Designing a minibinder against a cyclic nucleotide-binding domain

The target is a cyclic nucleotide-binding domain-containing protein from Flavobacteriaceae, possibly just one domain of the full protein. The binder is a helical miniprotein of 93 residues.

Target sequence: MIPTAINLAKLSKAPFFSTLSQEQLEQVAQEAQEYSFDAGEIIRSTDETNNPFWILLYGSWSMKRYLNSTQKPVVYETGRLGSWHGGISLIDTIATAEIKATSHSYIMRVPQDLMAKWIRDGFPIQEHLLKGIAFGGKLLLDHFYSKK

Starting binder sequence: MTEEEVRDLLDFLIDEFIDYLSFEIAATGEPERFFGDDEAGRRKILRKAFREARVVAEELSDYAEDEDLGELVDEEFVDRLSERAEEFMRRRR

Computed backbone of the complex, before any changes:
């Protein structure tokens, strides 16, 4: 992955950030770091004590997840901008989802403490986190119903 | 849906909402109070998380066009999320 400069026009179009004020967008661009990824590059950082948020600003990625209902891992792919992964894991399982770029992508890394700071500062981010959970659930439901 | 598919969905939702709860606690700037002595604050943030989890569960039930899914998620999800959240709160400092 290669560090890239955050472009405010691109940032404001991503659903995760589209509701921020211009001043808030400038603060995001100053405090967070964007990276470019080539197709096939692994994004996930699973063994760090403070698992950061990864937010898709352009391109596409996949998540590999093991389910009780299947014998092989299920791979979900999305190009939905504003999609996110990360956070504090409380799962007793050792394995975490592998996240991999599936096209040339620009993805923002936001440390957990920074995300918390933005929420304390009143950034309208919490609804996008909830929408991401709902979207993840819909991908899983699509998988269950498409196999029937 | 099979019982295992329902369990996979519930596991997914519970894990995601525990992560979300941890960020809400961090966002207060005073996480120690929620893991320690402030039982009223702890109860308030748990109620908020359960309300939001129910909204998501209803959205997924509507998406699947399966009202039984919504009822099942409400019954098992709330119990399991409560258990997991209380364990999370107990083990944090």
């Amino acid at each position: 992955m290669i560090p890239t400069a955050i472009n405010l026009a691109k940032l404001s179009k991503a659903p995760f950030f589209s509701t921020l004020s211009q001043e808030q967008l400038e603060q995001v661009a100053q405090e967070a770091q964007e990276y470019s990824f080539d197709a096939g590059e692994i994004i996930r950082s699973t063994d760090e004590t403070n698992n950061p948020f990864w937010i898709l600003l352009y391109g596409s990625w996949s998540m590999k997840r093991y389910l009780n209902s299947t014998q092989k891992p299920v791979v979900y792919e999305t190009g939905r901008l504003g999609s996110w992964h990360g956070g504090i894991s409380l799962i007793d399982t050792i394995a975490t989802a592998e996240i991999k770029a599936t096209s040339h992508s620009y993805i923002m890394r936001v440390p957990q403490d920074l995300m918390a700071k933005w929420i304390r500062d009143g950034f309208p981010i919490q609804e996008h986190l909830l929408k991401g959970i709902a979207f993840g659930g819909k991908l899983l439901l699509d998988h269950f119903y498409s196999k029937k | 849906m099979t019982e295992e598919e329902v369990r996979d969905l519930l596991d997914f939702l519970i894990d995601e909402f525990i992560d979300y709860l941890s960020f809400e606690i961090a966002a207060t700037g005073e996480p120690e109070r929620f893991f320690g002595d402030d039982e009223a604050g702890r109860r308030k943030i748990l109620r908020k998380a359960f309300r939001e989890a129910r909204v998501v569960a209803e959205e997924l039930s509507d998406y699947a066009e399966d009202e039984d899914l919504g009822e099942l998620v409400d019954e098992e999800f709330v119990d399991r999320l409560s258990e997991r959240a209380e364990e999370f709160m107990r083990r944090r400092r």

The site lies largely along the target's helices between Gln112 and Lys147, bordered by strands and loops that include Arg65 to Thr70 and Trp84 to Asp92. The binder meets it mainly through helices 1 and 3. Every structure here is a prediction, and every outcome is inferred from those structures without any measurement. Each round mutates the best design so far and is compared with it.

1. What happens when Glu4Ala and Glu5Asp are made together, early in binder helix 1? Result: the modelled interface is about as good as before, and the starting design stays. Ala4 only grazes the target's Ser69, which Glu4 rested against. Asp5 keeps contact with the target's Phe144, while its salt bridge moves from Lys148 to Lys147.

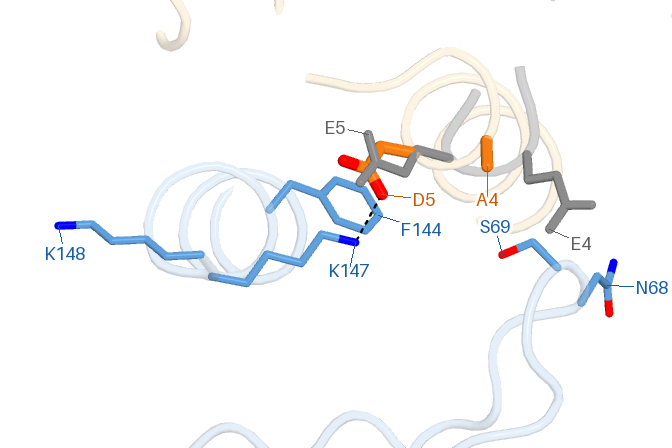
Glu4Ala and Glu5Asp near the target's Ser69, Phe144, Lys147 and Lys148, with old side chains in gray, new ones in orange and target residues in blue. In every panel, a dashed line is a polar contact in that particular model; the text follows the consensus of the predictions, so the two can differ.

2. How does Ala26Tyr, further along helix 1, fare? Result: the modelled interaction is essentially unchanged, so the mutation is left behind. Ala26 makes a backbone hydrogen bond to the target's Arg120. Tyr26 instead lies against Leu90 and Ala116 and hydrogen bonds to Asp113. Binder Asp8 also loses contacts with the target's Asn68, so gains and losses may cancel.

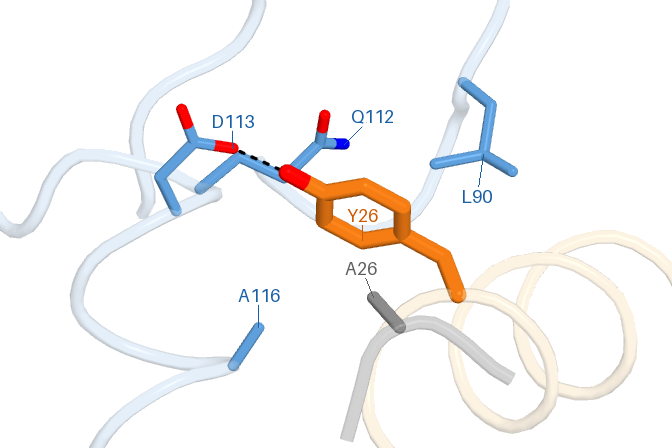
Ala26Tyr with the target's Leu90, Gln112, Asp113 and Ala116.

3. What does Glu24Ile do in helix 1? Result: the modelled interface improves, and the mutation is carried forward. Glu24 hardly reaches the target's Gln126, whereas Ile24 packs against it. A branched hydrocarbon probably covers the nonpolar part of that side chain without the cost of burying a charge. Elsewhere, binder Leu9 gains contacts with the target's Gly137 and Leu141, although Phe17 loses its contact with Ile133.

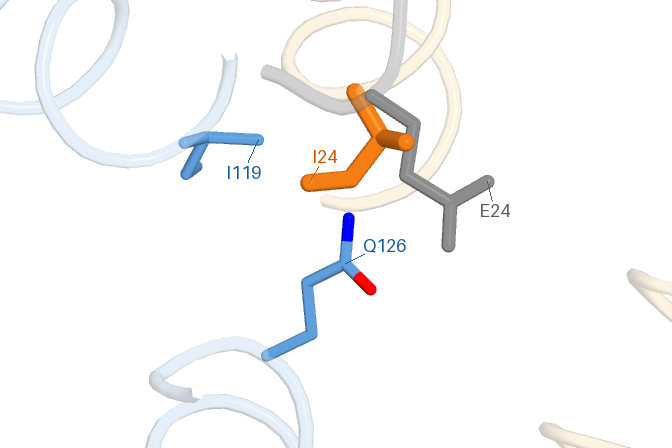
Glu24Ile beside the target's Ile119 and Gln126.

4. What about Glu5Asp alone, now in the design carrying Ile24? Result: the modelled interaction gets much weaker, and Glu5 stays. As in round 1, the shorter acid still meets the target's Phe144 and swaps Lys148 for Lys147 as its salt bridge partner. These contacts do not explain the large drop. The surrounding sequence differs between the two rounds, so tolerance in one design may not transfer to another.

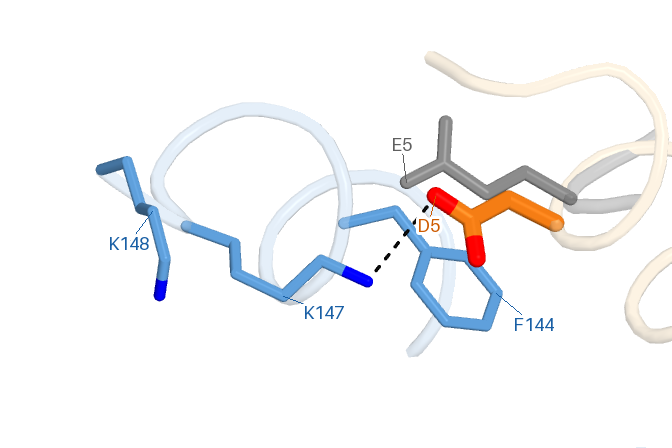
Glu5Asp with the target's Phe144, Lys147 and Lys148.

5. How do Phe23Val in helix 1 and Ala85Ile in helix 4 perform together? Result: the pair is computed to be favorable, and both mutations join Ile24 in the best design so far. Val23 gives up Phe23's contact with the target's Ile88 but keeps Phe53, Gln112, Met115, Ala116 and Ile119. Ile85 just brushes the target's Ile91, where Ala85 had no consistent contact. The binder shifts, gaining a salt bridge from its Asp15 to the target's Arg65, restoring Phe17 against Ile133 and losing the bridge from Glu5 to Lys148. The smaller valine may let helix 1 settle differently, but neither mutation is tested alone.

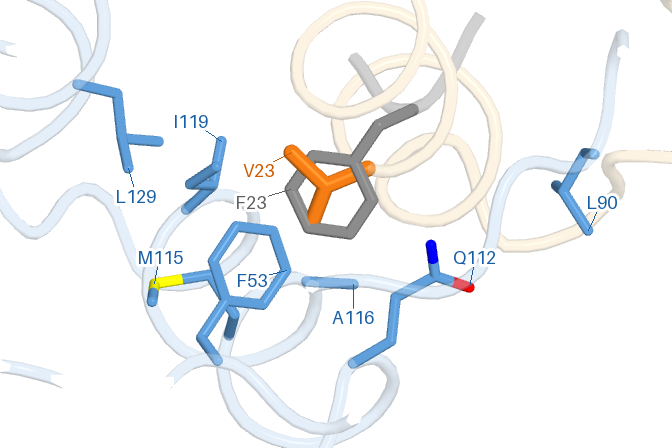
Phe23Val among the target's Phe53, Leu90, Gln112, Met115, Ala116, Ile119 and Leu129.

6. What follows from Phe17Ile, midway along helix 1? Result: the modelled interface deteriorates, and Phe17 is retained. Its ring lies on the target's Leu130 and Ile133, while isoleucine only skims Ile133. The binder's Glu16 also loses a salt bridge to the target's Arg65. Isoleucine is hydrophobic too, but seems to lack the reach and flat face that suit this patch.

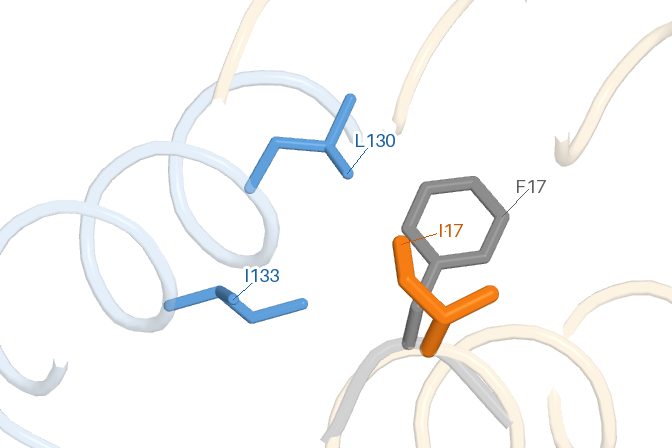
Phe17Ile next to the target's Leu130 and Ile133.

7. What is the effect of Leu60Val in helix 3? Result: this mutation is computed to be strongly unfavorable and is dropped. Leu60 sits against the target's Gly137, Lys138 and Leu141. The variant adopts a different pose, with Val60 against Thr78 and Phe135. Glycine leaves a hollow on a helix surface, and leucine's extra length may be needed to fill it and hold the binder in place.

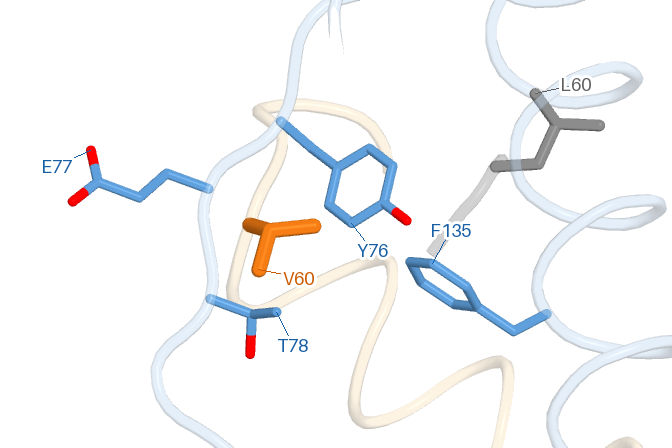
Leu60Val with the target's Tyr76, Glu77, Thr78 and Phe135, the earlier binder superimposed on the variant's pose.

8. How does helix 3 respond to Lys48Ser with Tyr63Asp? Result: the modelled interaction becomes far weaker, and neither mutation is kept. Before the change, Lys48 hydrogen bonds to the target's Gln126 and Tyr63 leans on Lys138. The variant cannot be placed on the target with confidence. Both replacements are shorter and might fall short of those partners, but their effects cannot be separated.

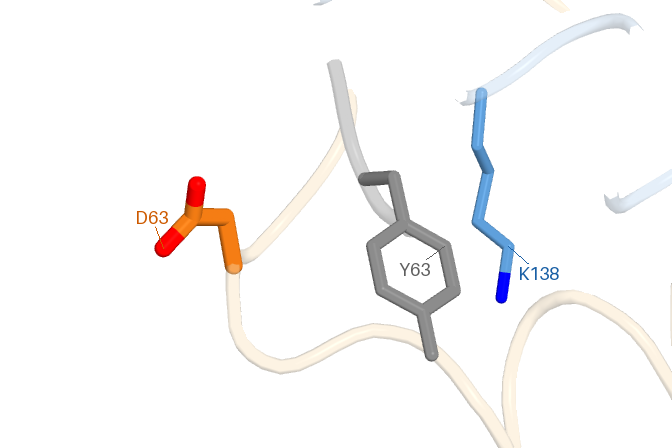
Tyr63Asp near the target's Lys138, with the variant overlaid on the earlier design's pose.

9. What comes of Arg7Tyr and Leu9Glu in helix 1? Result: the modelled interface deteriorates sharply, so the pair is discarded. Arg7 has only a glancing contact with the target's Asn68, but Leu9 nestles against Gly137, Leu140 and Leu141. No reliable pose emerges for the variant. Placing a charge on that nonpolar surface is the likelier cause, though Tyr7 may contribute.

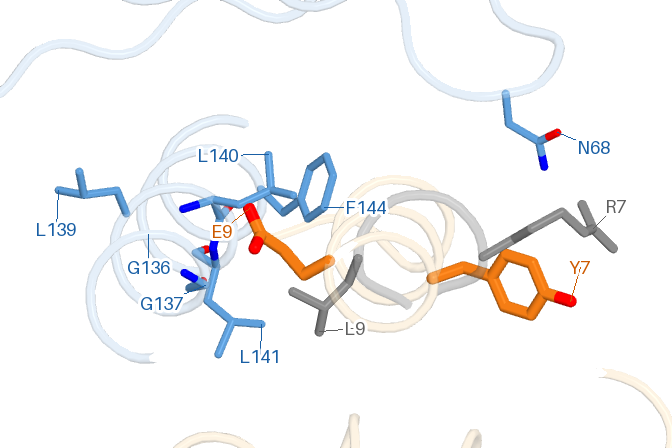
Arg7Tyr and Leu9Glu, overlaid on the earlier design's pose, with the target's Asn68, Gly137, Leu140 and Leu141.

10. Where do Glu52Leu in helix 3 and Phe88Val in helix 4 lead? Result: together they are computed to be highly unfavorable and are not adopted. Leu52 touches the target's Leu130, just as Glu52 does. Phe88 covers the target's Ile91 and Asp92, whereas Val88 meets Leu90 and Ile91. Binder Leu9 also loses Leu140. Removing the large ring may loosen packing at this loop, but the modest contact changes do not account for the size of the drop.

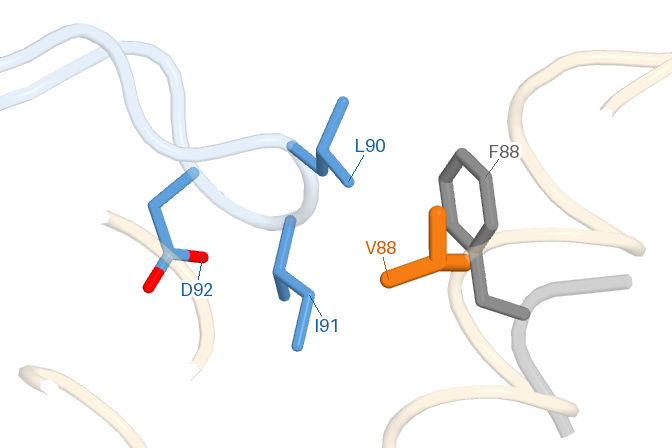
Phe88Val at the target's Leu90, Ile91 and Asp92.

11. How does Phe17Tyr compare? Result: the modelled interaction gets weaker, and phenylalanine stays. Tyr17 keeps the target's Leu130 but loses Ile133, and binder Val23 slips off Ile119. The added hydroxyl may be awkward on so nonpolar a surface. Taken with round 6, this suggests that the position needs both a ring's shape and a wholly hydrophobic side chain.

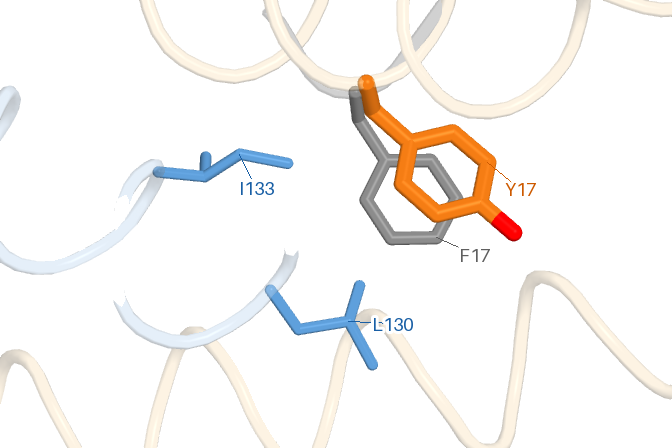
Phe17Tyr beside the target's Leu130 and Ile133.

12. What do Phe12Trp and Ala27Gln do in helix 1? Result: the modelled interface deteriorates greatly, and both are set aside. Phe12 fits against the target's Arg65, Gly136, Gly137 and Leu140. Ala27 lies close to Ala116 and Ile119, and its backbone hydrogen bonds to Arg120. The prediction for the variant settles on no dependable arrangement. Both replacements are larger, so crowding at either spot is plausible.

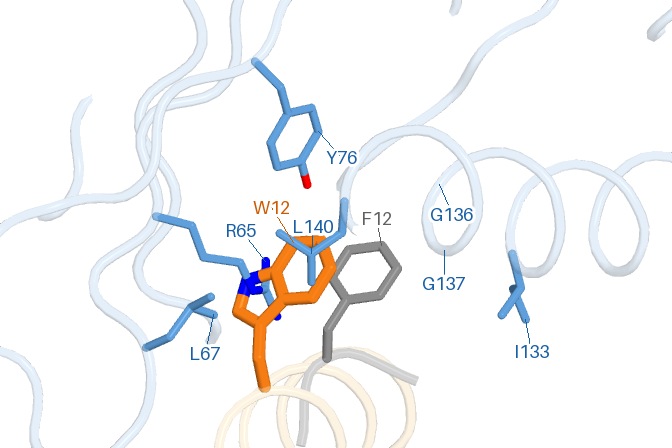
Phe12Trp, overlaid on the earlier design's pose, with the target's Arg65, Gly136, Gly137 and Leu140.

13. What happens with Phe12Leu and Tyr20Leu, also in helix 1? Result: the modelled interaction weakens markedly, and the aromatic residues remain. Leu12 keeps the target's Arg65 and picks up Leu67, but loses Gly136, Gly137 and Leu140. Leu20 retains Leu129, Leu130 and Ile133, yet misses the Gln126 contact made by Tyr20. The salt bridge from binder Asp15 to Arg65 also disappears. A flat ring probably suits the exposed backbone at the glycines better than leucine does, although neither round that changes Phe12 isolates it.

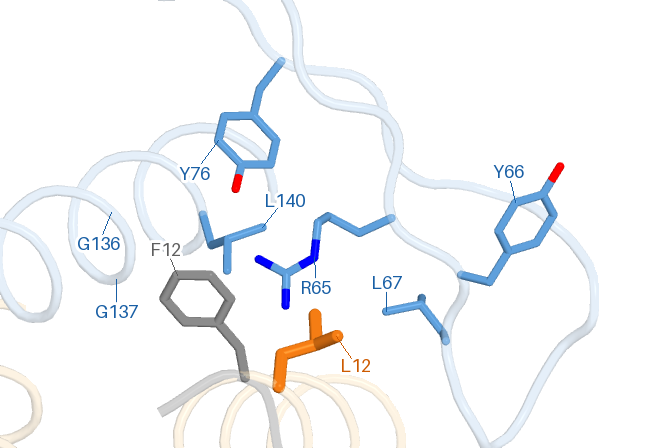
Phe12Leu with the target's Arg65, Leu67, Gly136, Gly137 and Leu140.

14. How does Ala64Leu fare in the loop after helix 3? Result: the modelled interface holds roughly level, and the best design so far stands. Ala64 scarcely meets the target's Tyr145, while Leu64 packs against Leu141. Meanwhile, binder Leu9 loses Leu140 and Glu16 loses its salt bridge to Arg65. These losses may offset the new hydrophobic contact.

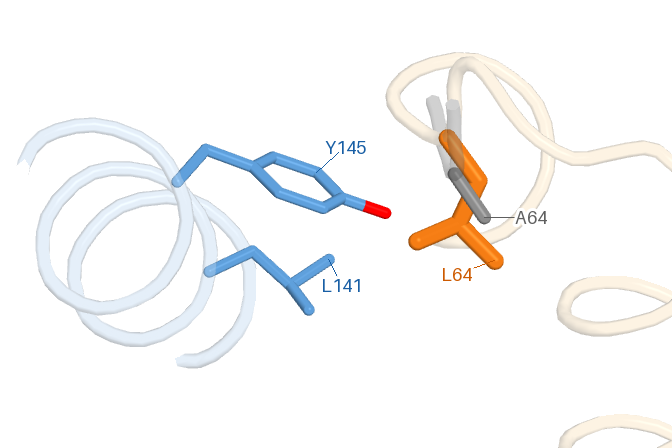
Ala64Leu near the target's Leu141 and Tyr145.

15. What is the outcome of Asp8Glu with Ala26Gly in helix 1? Result: the pair is computed to be unfavorable and is not carried forward. Glu8 keeps Asp8's contact with the target's Leu67 and extends to Thr70, Val74 and Phe144. Ala26 lightly touches Gln112, Ala116 and Arg120, while Gly26 makes a backbone hydrogen bond to Arg120. Binder Val23 loses Ile119. Glycine may destabilize the helix, or the longer acid may sit poorly among nonpolar neighbors; the pairing leaves this open.

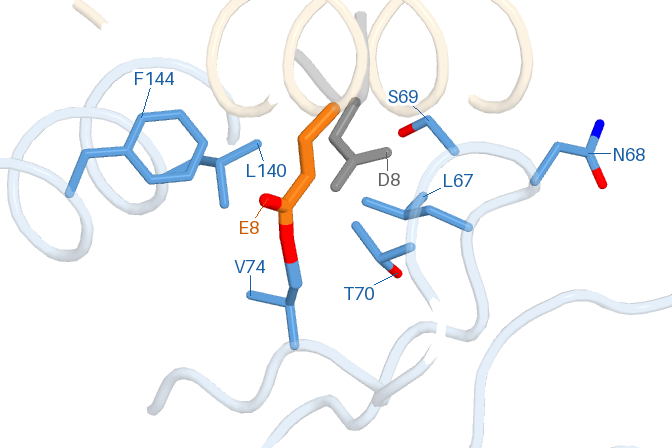
Asp8Glu with the target's Leu67, Thr70, Val74 and Phe144.

The best design overall comes from round 5 and carries Phe23Val, Glu24Ile and Ala85Ile. Its modelled interaction is far stronger than the starting design's, and its interface is predicted with confidence.

Final binder sequence: MTEEEVRDLLDFLIDEFIDYLSVIIAATGEPERFFGDDEAGRRKILRKAFREARVVAEELSDYAEDEDLGELVDEEFVDRLSERIEEFMRRRR

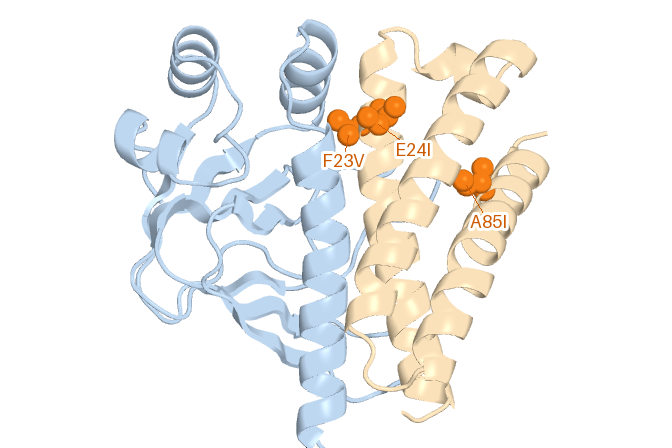
The whole final complex, with the target in pale blue, the binder in pale orange and side chains that differ from the start as orange spheres.

For this target, the predictions favor a well-fitted hydrophobic face on binder helix 1, supported by helix 3. The clearest preferences, from single mutations, are Phe17 against the target's Leu130 and Ile133, Ile24 against Gln126, and Leu60 against Gly137, Lys138 and Leu141. Glutamate is also preferred to aspartate at binder position 5, at least in the round 4 setting.

Paired mutations give less certain support for nonpolar Leu9 and flat Phe12 over the target's Gly136 to Leu141 stretch, Tyr20 near Leu129, and compact Val23 and Ala27 near Ala116 and Ile119. The same caution applies to Ile85 and Phe88 at the target's Ile91 loop, and to long side chains at binder positions 48 and 63. Around this core, the binder's Asp15 and Glu16 pair with the target's Arg65.

The predictions argue against shortening Leu60 or exchanging Phe17 for isoleucine or tyrosine and, more tentatively, against a charge at binder position 9 or a change of size at position 12. Extra bulk at positions 26 and 64 brings no computed gain, so the predictions favor close fit over simply adding contacts.